# Editing an antibody Fv against a bacterial Fe-S metabolism associated domain-containing protein

The target was an Fe-S metabolism associated domain-containing protein from Bacteria.

Target sequence: MTLAEKQQRLVDDFLIIPDPQERLAAVVAHATRAPAFDPAGRIDANHVPGCVSTVWLVVERDPATRRLRVRADAESPLVKGLVALICELYDDTDPADATIFQPELLEKLHLAQNLSPTRRAGLLAVQKRIKEKAEKLTL

Starting Fv sequence: VH: EVQLQQSGAELVRPGALVKLSCKASGFASIAHIIHWVKQRPEQGLEWIGRISPVLEILIYDPKFQGKASITADTSSNTAYLQLSSLTSEDTAVYYCARPEFRRRRLRTFYWGQGTSVTVSS VL: DIQMTQSPASLSVSVGETVTITCRASENIGSYLAWYQQKQGKSPQLLVYAASNLVDGVPSRFSGSGSGTQYSLKINSLQSEDFGNYYCQHYKSGPGYTFGGGTKLEIK

Computed backbone of the complex, before any changes:
């Protein structure tokens, strides 16, 4: 499944909820199904710069599949939920494809209206960080 | 199994204050939005408001601003509805409710059993 | 606010009859409409969501239809357990979820 197809499936899954606040709550609740974040990864080296709320991000190449393994954690439950959705998009994808993909999750889900400018900027920083790490993993 | 367990019936005097509770149990989490609904005798259902502690969202129908106060305690998975300056118009059954979205659709709307509040002089 | 006009307010019918309850929204609600059954002394129970989708375990004699501003709940071959109150509700975005005024379904 391409990154674009994966994104459209995630968008379709949540757009059935017409109220943006209910949709945002459903995204946060969905995050409880995300893969667990290894607590050893809560170190300064994994901190995402540009986020006011603390976010840790680990991006690796799975040794068996050679595809991305994307995991994140955050102190804020709202941020944790949104970051988990972003991680789900990129997880198990080709690093080369992830490098060129332009994600539109927040825009297509119409969630930006219910997020502070600071939270929106932090989520964009997470997306940028994933692409940067994927670029290094294609070398 | 998801359950919304509400506090017991209240008999109160006019002008008093009452606080009702709604505890989520099973796989339920107060992280979802919790709605409160009023039903007076021989009347329909009236939406009071909704709360999500995780999203820091709290919204009231304008008719209930100043009358109702919705709070939550995430450590106990409990939402609360406080009603102030009680009058006979507040005599009703009060429900908490939570939508369940499964597999990209609304599968059900979990309702508490209701709490009867009777305001009598 | 989106207003929901439900009719009729009451019906008196016999077991085995077919009934239709209607609900009109003041604006297009995009099929974001639910139907509830409420028996005396009980909380409301969801029957139909998204105008026409039957909740698991609801008997097939119930059906929902409609789009835009006009919606209906139909009960074929009415059973004794079907008597009670019925409410429509929109759940399209806005400050809250508005309910119809209700329909009391009584045995004749």

All structures and binding effects described here were predicted by computation, and none was measured experimentally.

## 1. LC p.Tyr32Met + p.Lys92Met

The first design placed methionine at Tyr32 in CDR-L1 and Lys92 in CDR-L3 (LC and HC denote the antibody's light and heavy chains, each numbered sequentially). The starting Fv could not be placed reliably on the target, so neither residue had assignable contacts. The edits were predicted to diminish binding. Placement stayed uncertain, leaving the loss unexplained, and the starting Fv remained the working design.

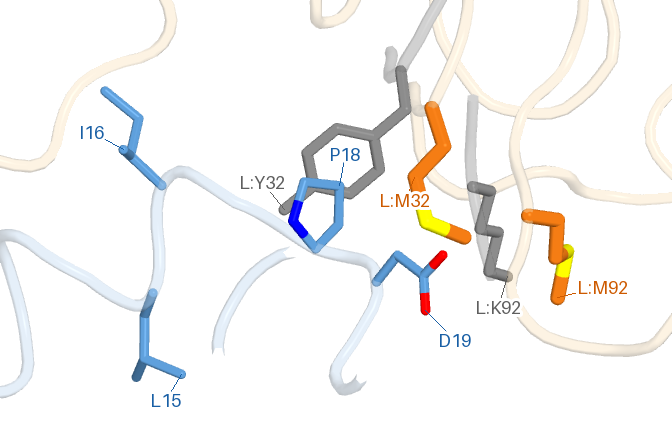
LC p.Tyr32Met + p.Lys92Met near target Leu15, Ile16, Pro18 and Asp19, with old side chains gray, new ones orange and target residues blue. The close-ups each come from a single predicted structure, whose polar contacts are dashed; the discussion ignores those that don't recur across predictions.

## 2. HC p.Val54Ile + LC p.Tyr32Leu

HC Val54 in CDR-H2 was enlarged to isoleucine and LC Tyr32 became leucine, again without known starting contacts. This design was inferior by the score and was set aside. No dependable binding geometry emerged to suggest why.

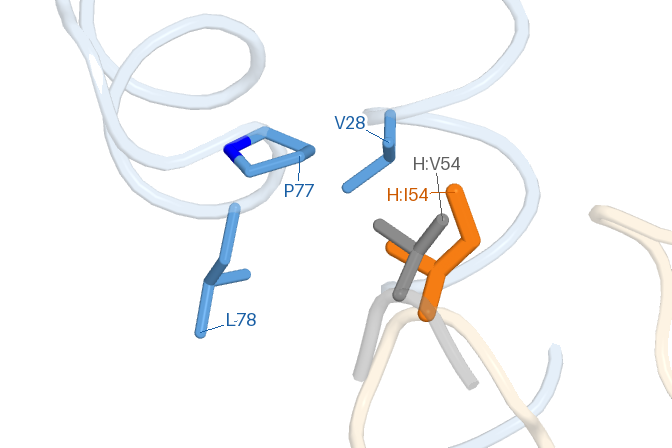
HC p.Val54Ile with target Val28, Pro77 and Leu78.

## 3. HC p.Arg50His

Histidine, shorter and mostly uncharged, replaced HC Arg50 in CDR-H2, whose partners were likewise undefined. The edit was predicted to diminish binding and was dropped. The complex remained too uncertain to interpret, although this isolated edit suggested that arginine's length or charge was useful.

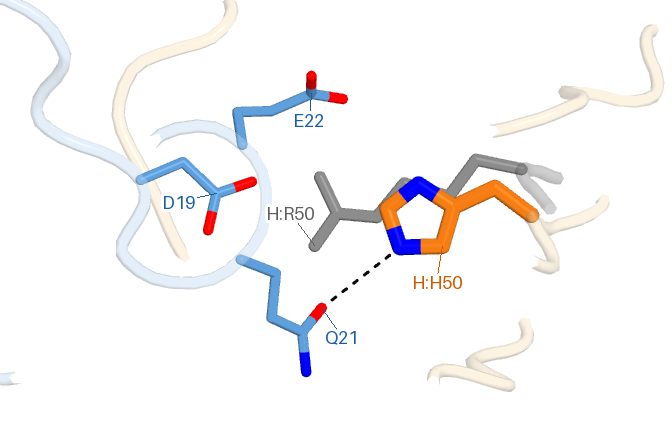
HC p.Arg50His with target Asp19, Gln21 and Glu22.

## 4. HC p.His32Tyr + p.Arg102Leu

HC His32 in CDR-H1 became tyrosine and HC Arg102 in CDR-H3 became leucine; neither had established contacts. The result was superior by the score and became the working design.

The Fv now adopted a credible position, with HC Tyr32 against target Ala29 and HC Leu102 grazing target Arg33. The ring may have supplied helix packing, or losing arginine may have relieved repulsion from Arg33, but the two effects were not separated.

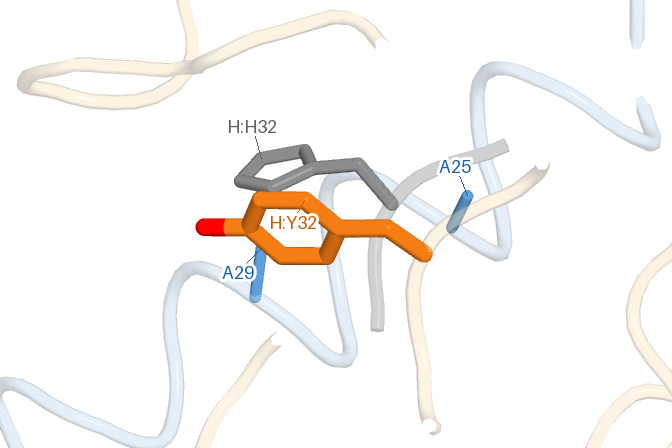
HC p.His32Tyr with target Ala25 and Ala29.

## 5. HC p.Ser52Ile + p.Ile57Thr

In CDR-H2, isoleucine replaced HC Ser52, which had no persistent contact, and threonine replaced HC Ile57, which rested on target Gln21. Together they were predicted to boost binding greatly, and both were carried forward.

HC Ile52 lay across target Gln21, Glu22 and Ala25, while HC Thr57 kept the Gln21 contact. HC Leu55 traded target Ala25 for Gln21, and HC Val54 left target Pro77. The larger nonpolar side chain plausibly covered a helical turn that serine could not reach, while threonine may have better suited the glutamine amide.

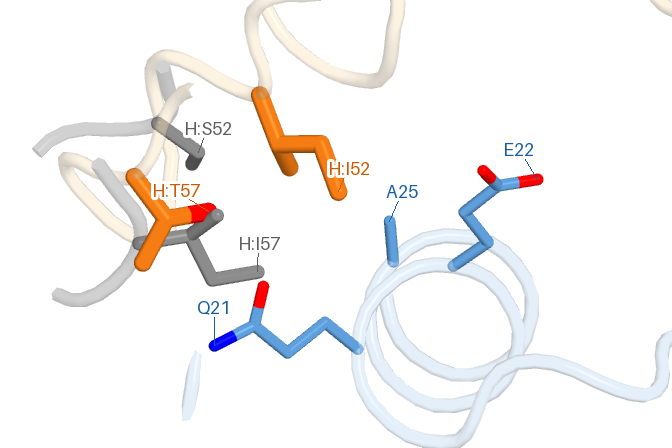
HC p.Ser52Ile + p.Ile57Thr with target Gln21, Glu22 and Ala25.

## 6. HC p.Arg50Glu + p.Thr57Asn

This design put glutamate at HC position 50 and asparagine at 57. HC Arg50 had formed salt bridges with target Asp19 and Glu22 and a hydrogen bond to target Gln21, against which HC Thr57 packed. By the score, the design was far inferior and was discarded.

HC Glu50 brought negative charge close to both target carboxylates, HC Asn57 only brushed Gln21, and HC Tyr32 lost target Val28. Turning attraction into repulsion was the likeliest cause, though the asparagine may have added to the loss.

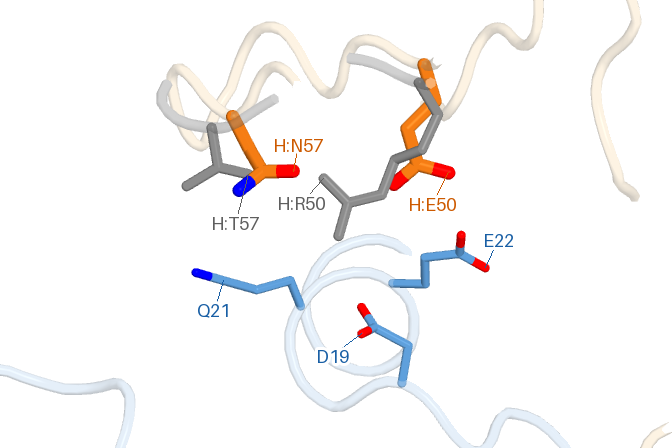
HC p.Arg50Glu + p.Thr57Asn with target Asp19, Gln21 and Glu22.

## 7. HC p.Leu55Ala + p.Arg103Asn

HC Leu55, nestled against target Gln21, Leu24 and Leu78, was shortened to alanine. HC Arg103, in marginal contact with target Asp13 and His30, became asparagine. The pair was predicted to diminish binding sharply and was rejected.

The Fv no longer had a reliable position. Removing leucine probably uncovered a hydrophobic patch, but losing a positive charge near Asp13 could also have mattered.

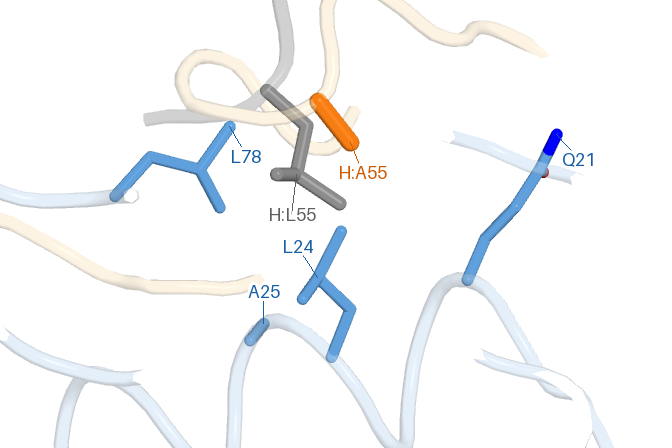
HC p.Leu55Ala with target Gln21, Leu24, Ala25 and Leu78.

## 8. LC p.Tyr91Trp + p.Ser93Asn

LC Tyr91 and Ser93, which met a target loop at Pro18 and Asp19 respectively, became tryptophan and asparagine. The design was inferior by the score, so the working design stood.

LC Trp91 scarcely reached Pro18 and LC Asn93 held no stable contact, although LC Ala50 gained target Ile16. The bulkier pair apparently fitted this loop less closely.

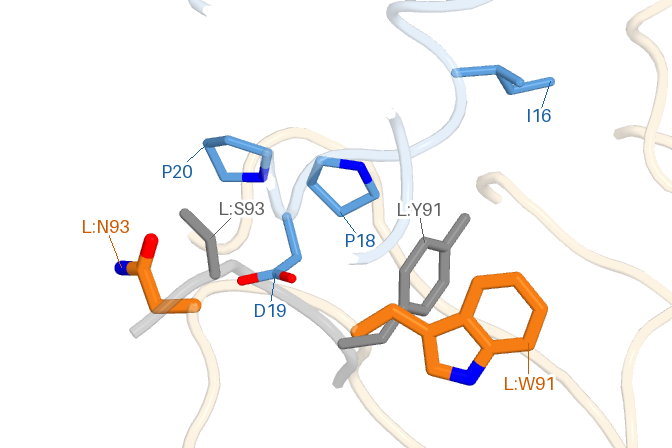
LC p.Tyr91Trp + p.Ser93Asn with target Ile16, Pro18, Asp19 and Pro20.

## 9. HC p.Ile30Pro + LC p.Tyr97Arg

Proline replaced HC Ile30, which had no consistent partner, and arginine replaced LC Tyr97, which packed against and hydrogen-bonded to target Glu22. Predicted binding was essentially unchanged, and the design was not adopted.

LC Arg97 formed a salt bridge with Glu22, perhaps an even exchange, while HC Pro30 stayed unengaged. HC Ser29 and Ala31 gained target Ala29 and Val28 respectively, HC Tyr32 lost both, and HC Ile52 lost target Ala25. These changes may have cancelled out.

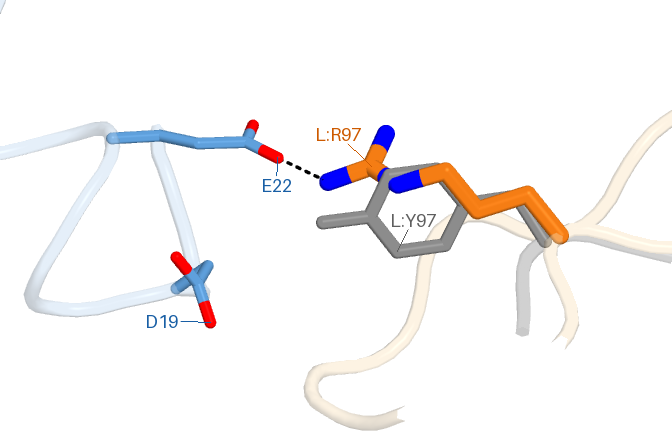
LC p.Tyr97Arg with target Asp19 and Glu22.

## 10. HC p.Ala31Gly

HC Ala31, without a lasting target contact in the working design, was reduced to glycine. This edit was predicted to boost binding and was retained.

HC Gly31 skimmed target Ala25, Ala26, Val28 and Ala29. HC Ile30 now packed against target Val28 and Pro77, and HC Arg103 formed a salt bridge with target Asp13. In exchange, HC Tyr32 left Val28 and Ala29, and HC Ile52 left Ala25. Glycine's small size or backbone freedom probably let CDR-H1 settle differently against the alanine-rich helix, with the benefit arising through other residues.

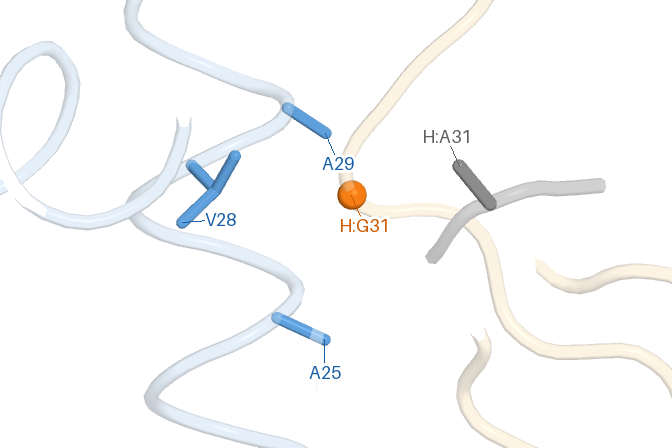
HC p.Ala31Gly with target Ala25, Val28 and Ala29, the previous binder superimposed on the new pose.

## 11. HC p.Arg50Lys

Lysine was substituted for HC Arg50, the partner of target Asp19, Gln21 and Glu22. The two designs were comparable by the score, and arginine stayed.

HC Lys50 preserved the salt bridges and packed against Glu22, but lacked the hydrogen bond to Gln21. HC Leu102 lost target Arg33, and the backbone hydrogen bonding between HC Arg104 and target Asp13 was rearranged. Taken with the histidine and glutamate designs, this suggested that a long, positive side chain mattered more than arginine specifically.

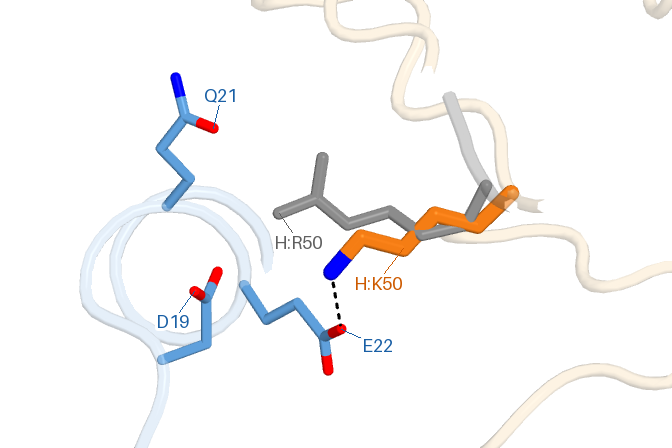
HC p.Arg50Lys with target Asp19, Gln21 and Glu22.

## 12. HC p.Gly31Arg + p.Ile33Thr

HC Gly31, lying lightly along the target helix, became arginine, and HC Ile33, packed against target Glu22 and Ala25, became threonine. These edits were predicted to diminish binding substantially and were not kept.

HC Arg31 merely grazed target Pro77, as HC Thr33 did Ala25. HC Tyr32 returned to target Val28 and Ala29 and HC Arg50 added packing on Glu22, but the HC Ile30 contacts and the salt bridge from HC Arg103 to target Asp13 disappeared. Arginine probably prevented the arrangement glycine had allowed, while threonine may have weakened helix packing.

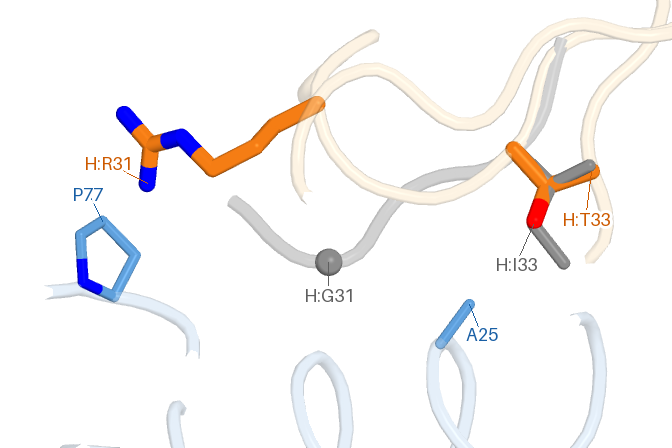
HC p.Gly31Arg + p.Ile33Thr with target Ala25 and Pro77, the previous binder superimposed on the new pose.

## 13. HC p.Gly31Ala + p.Thr57Ile

The starting residues were restored at HC Gly31, which skimmed the helix, and HC Thr57, which by now both packed against and hydrogen-bonded to target Gln21. This design proved far inferior by the score and was abandoned.

HC Ala31 had no persistent contact, HC Ile30 lost target Val28 and Pro77, and HC Tyr32 moved onto target Ala25, Ala26 and Ala29. HC Ile57 still touched Gln21, but neither it nor HC Arg50 hydrogen-bonded there. Because the loss exceeded the earlier gain from glycine alone, the threonine hydroxyl probably contributed too.

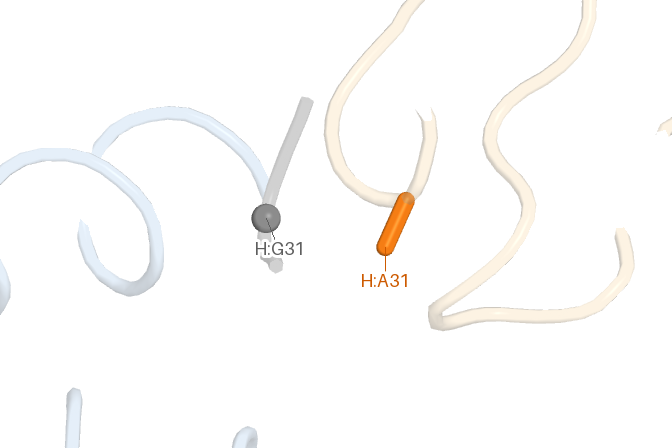
HC p.Gly31Ala, the previous binder superimposed on the new pose, with no target residue near enough to draw.

## 14. HC p.Ile30Pro + p.Ile59Val

HC Ile30, now resting on target Val28 and Pro77, became proline, and the unengaged HC Ile59 became valine. The combination was predicted to boost binding, and both edits entered the working design.

HC Pro30 kept the same partners, HC Val59 lightly touched target Gln21, and HC Ile52 regained target Ala25. Proline may have stiffened a favorable loop shape beside HC Gly31, which design 9 lacked. Its companion edit also differed, however, so the gain could not be assigned to proline alone.

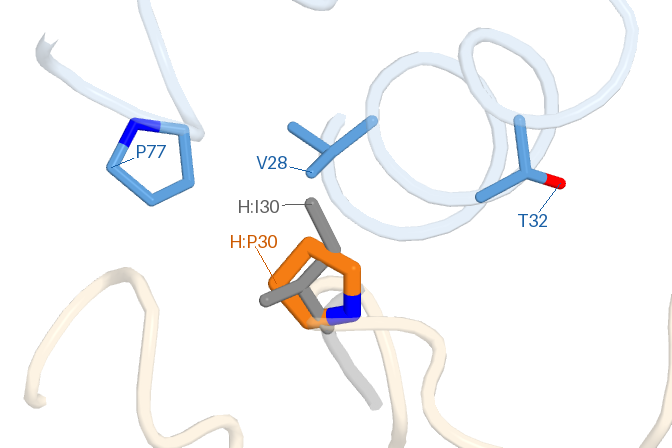
HC p.Ile30Pro with target Val28, Thr32 and Pro77.

## The resulting Fv and the target's preferences

Design 14 was the best overall, far superior to the start by the score and with a confidently predicted interface. It carried HC p.Ile30Pro + p.Ala31Gly + p.His32Tyr + p.Ser52Ile + p.Ile57Thr + p.Ile59Val + p.Arg102Leu.

Final Fv sequence: VH: EVQLQQSGAELVRPGALVKLSCKASGFASPGYIIHWVKQRPEQGLEWIGRIIPVLETLVYDPKFQGKASITADTSSNTAYLQLSSLTSEDTAVYYCARPEFLRRRLRTFYWGQGTSVTVSS VL: DIQMTQSPASLSVSVGETVTITCRASENIGSYLAWYQQKQGKSPQLLVYAASNLVDGVPSRFSGSGSGTQYSLKINSLQSEDFGNYYCQHYKSGPGYTFGGGTKLEIK

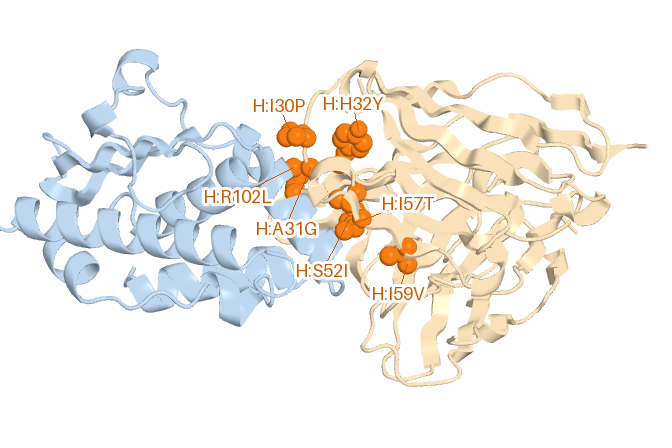
The whole final complex, with the target pale blue, the binder pale orange and side chains differing from the start as orange spheres.

The predictions favored nonpolar coverage of the target helix around Gln21 to Ala29 and of neighboring Pro77 and Leu78. HC Pro30, Ile33, Ile52, Val54 and Leu55 supplied it, with HC Phe101 spanning target Ile17 and Ala26. They also favored glycine at HC 31, a small hydrogen-bonding threonine at HC 57, and arginine or lysine at HC 50 facing target Asp19 and Glu22.

Around this core, the modelled charges were largely complementary: HC Glu100 paired with target Arg33, HC Arg103 with target Asp13 and Glu88, and HC Arg104 with Asp13, despite lying near target Arg9. LC Tyr32 and Tyr91 covered target Pro18, and LC Tyr97 hydrogen-bonded to Glu22, though none of these was tested alone.

The predictions disfavored removing the positive charge at HC 50 or adding a side chain at HC 31. On the weaker evidence of paired edits, they also disfavored shrinking HC Ile33 or Leu55, neutralizing HC Arg103, and replacing the LC tyrosines beside target Pro18.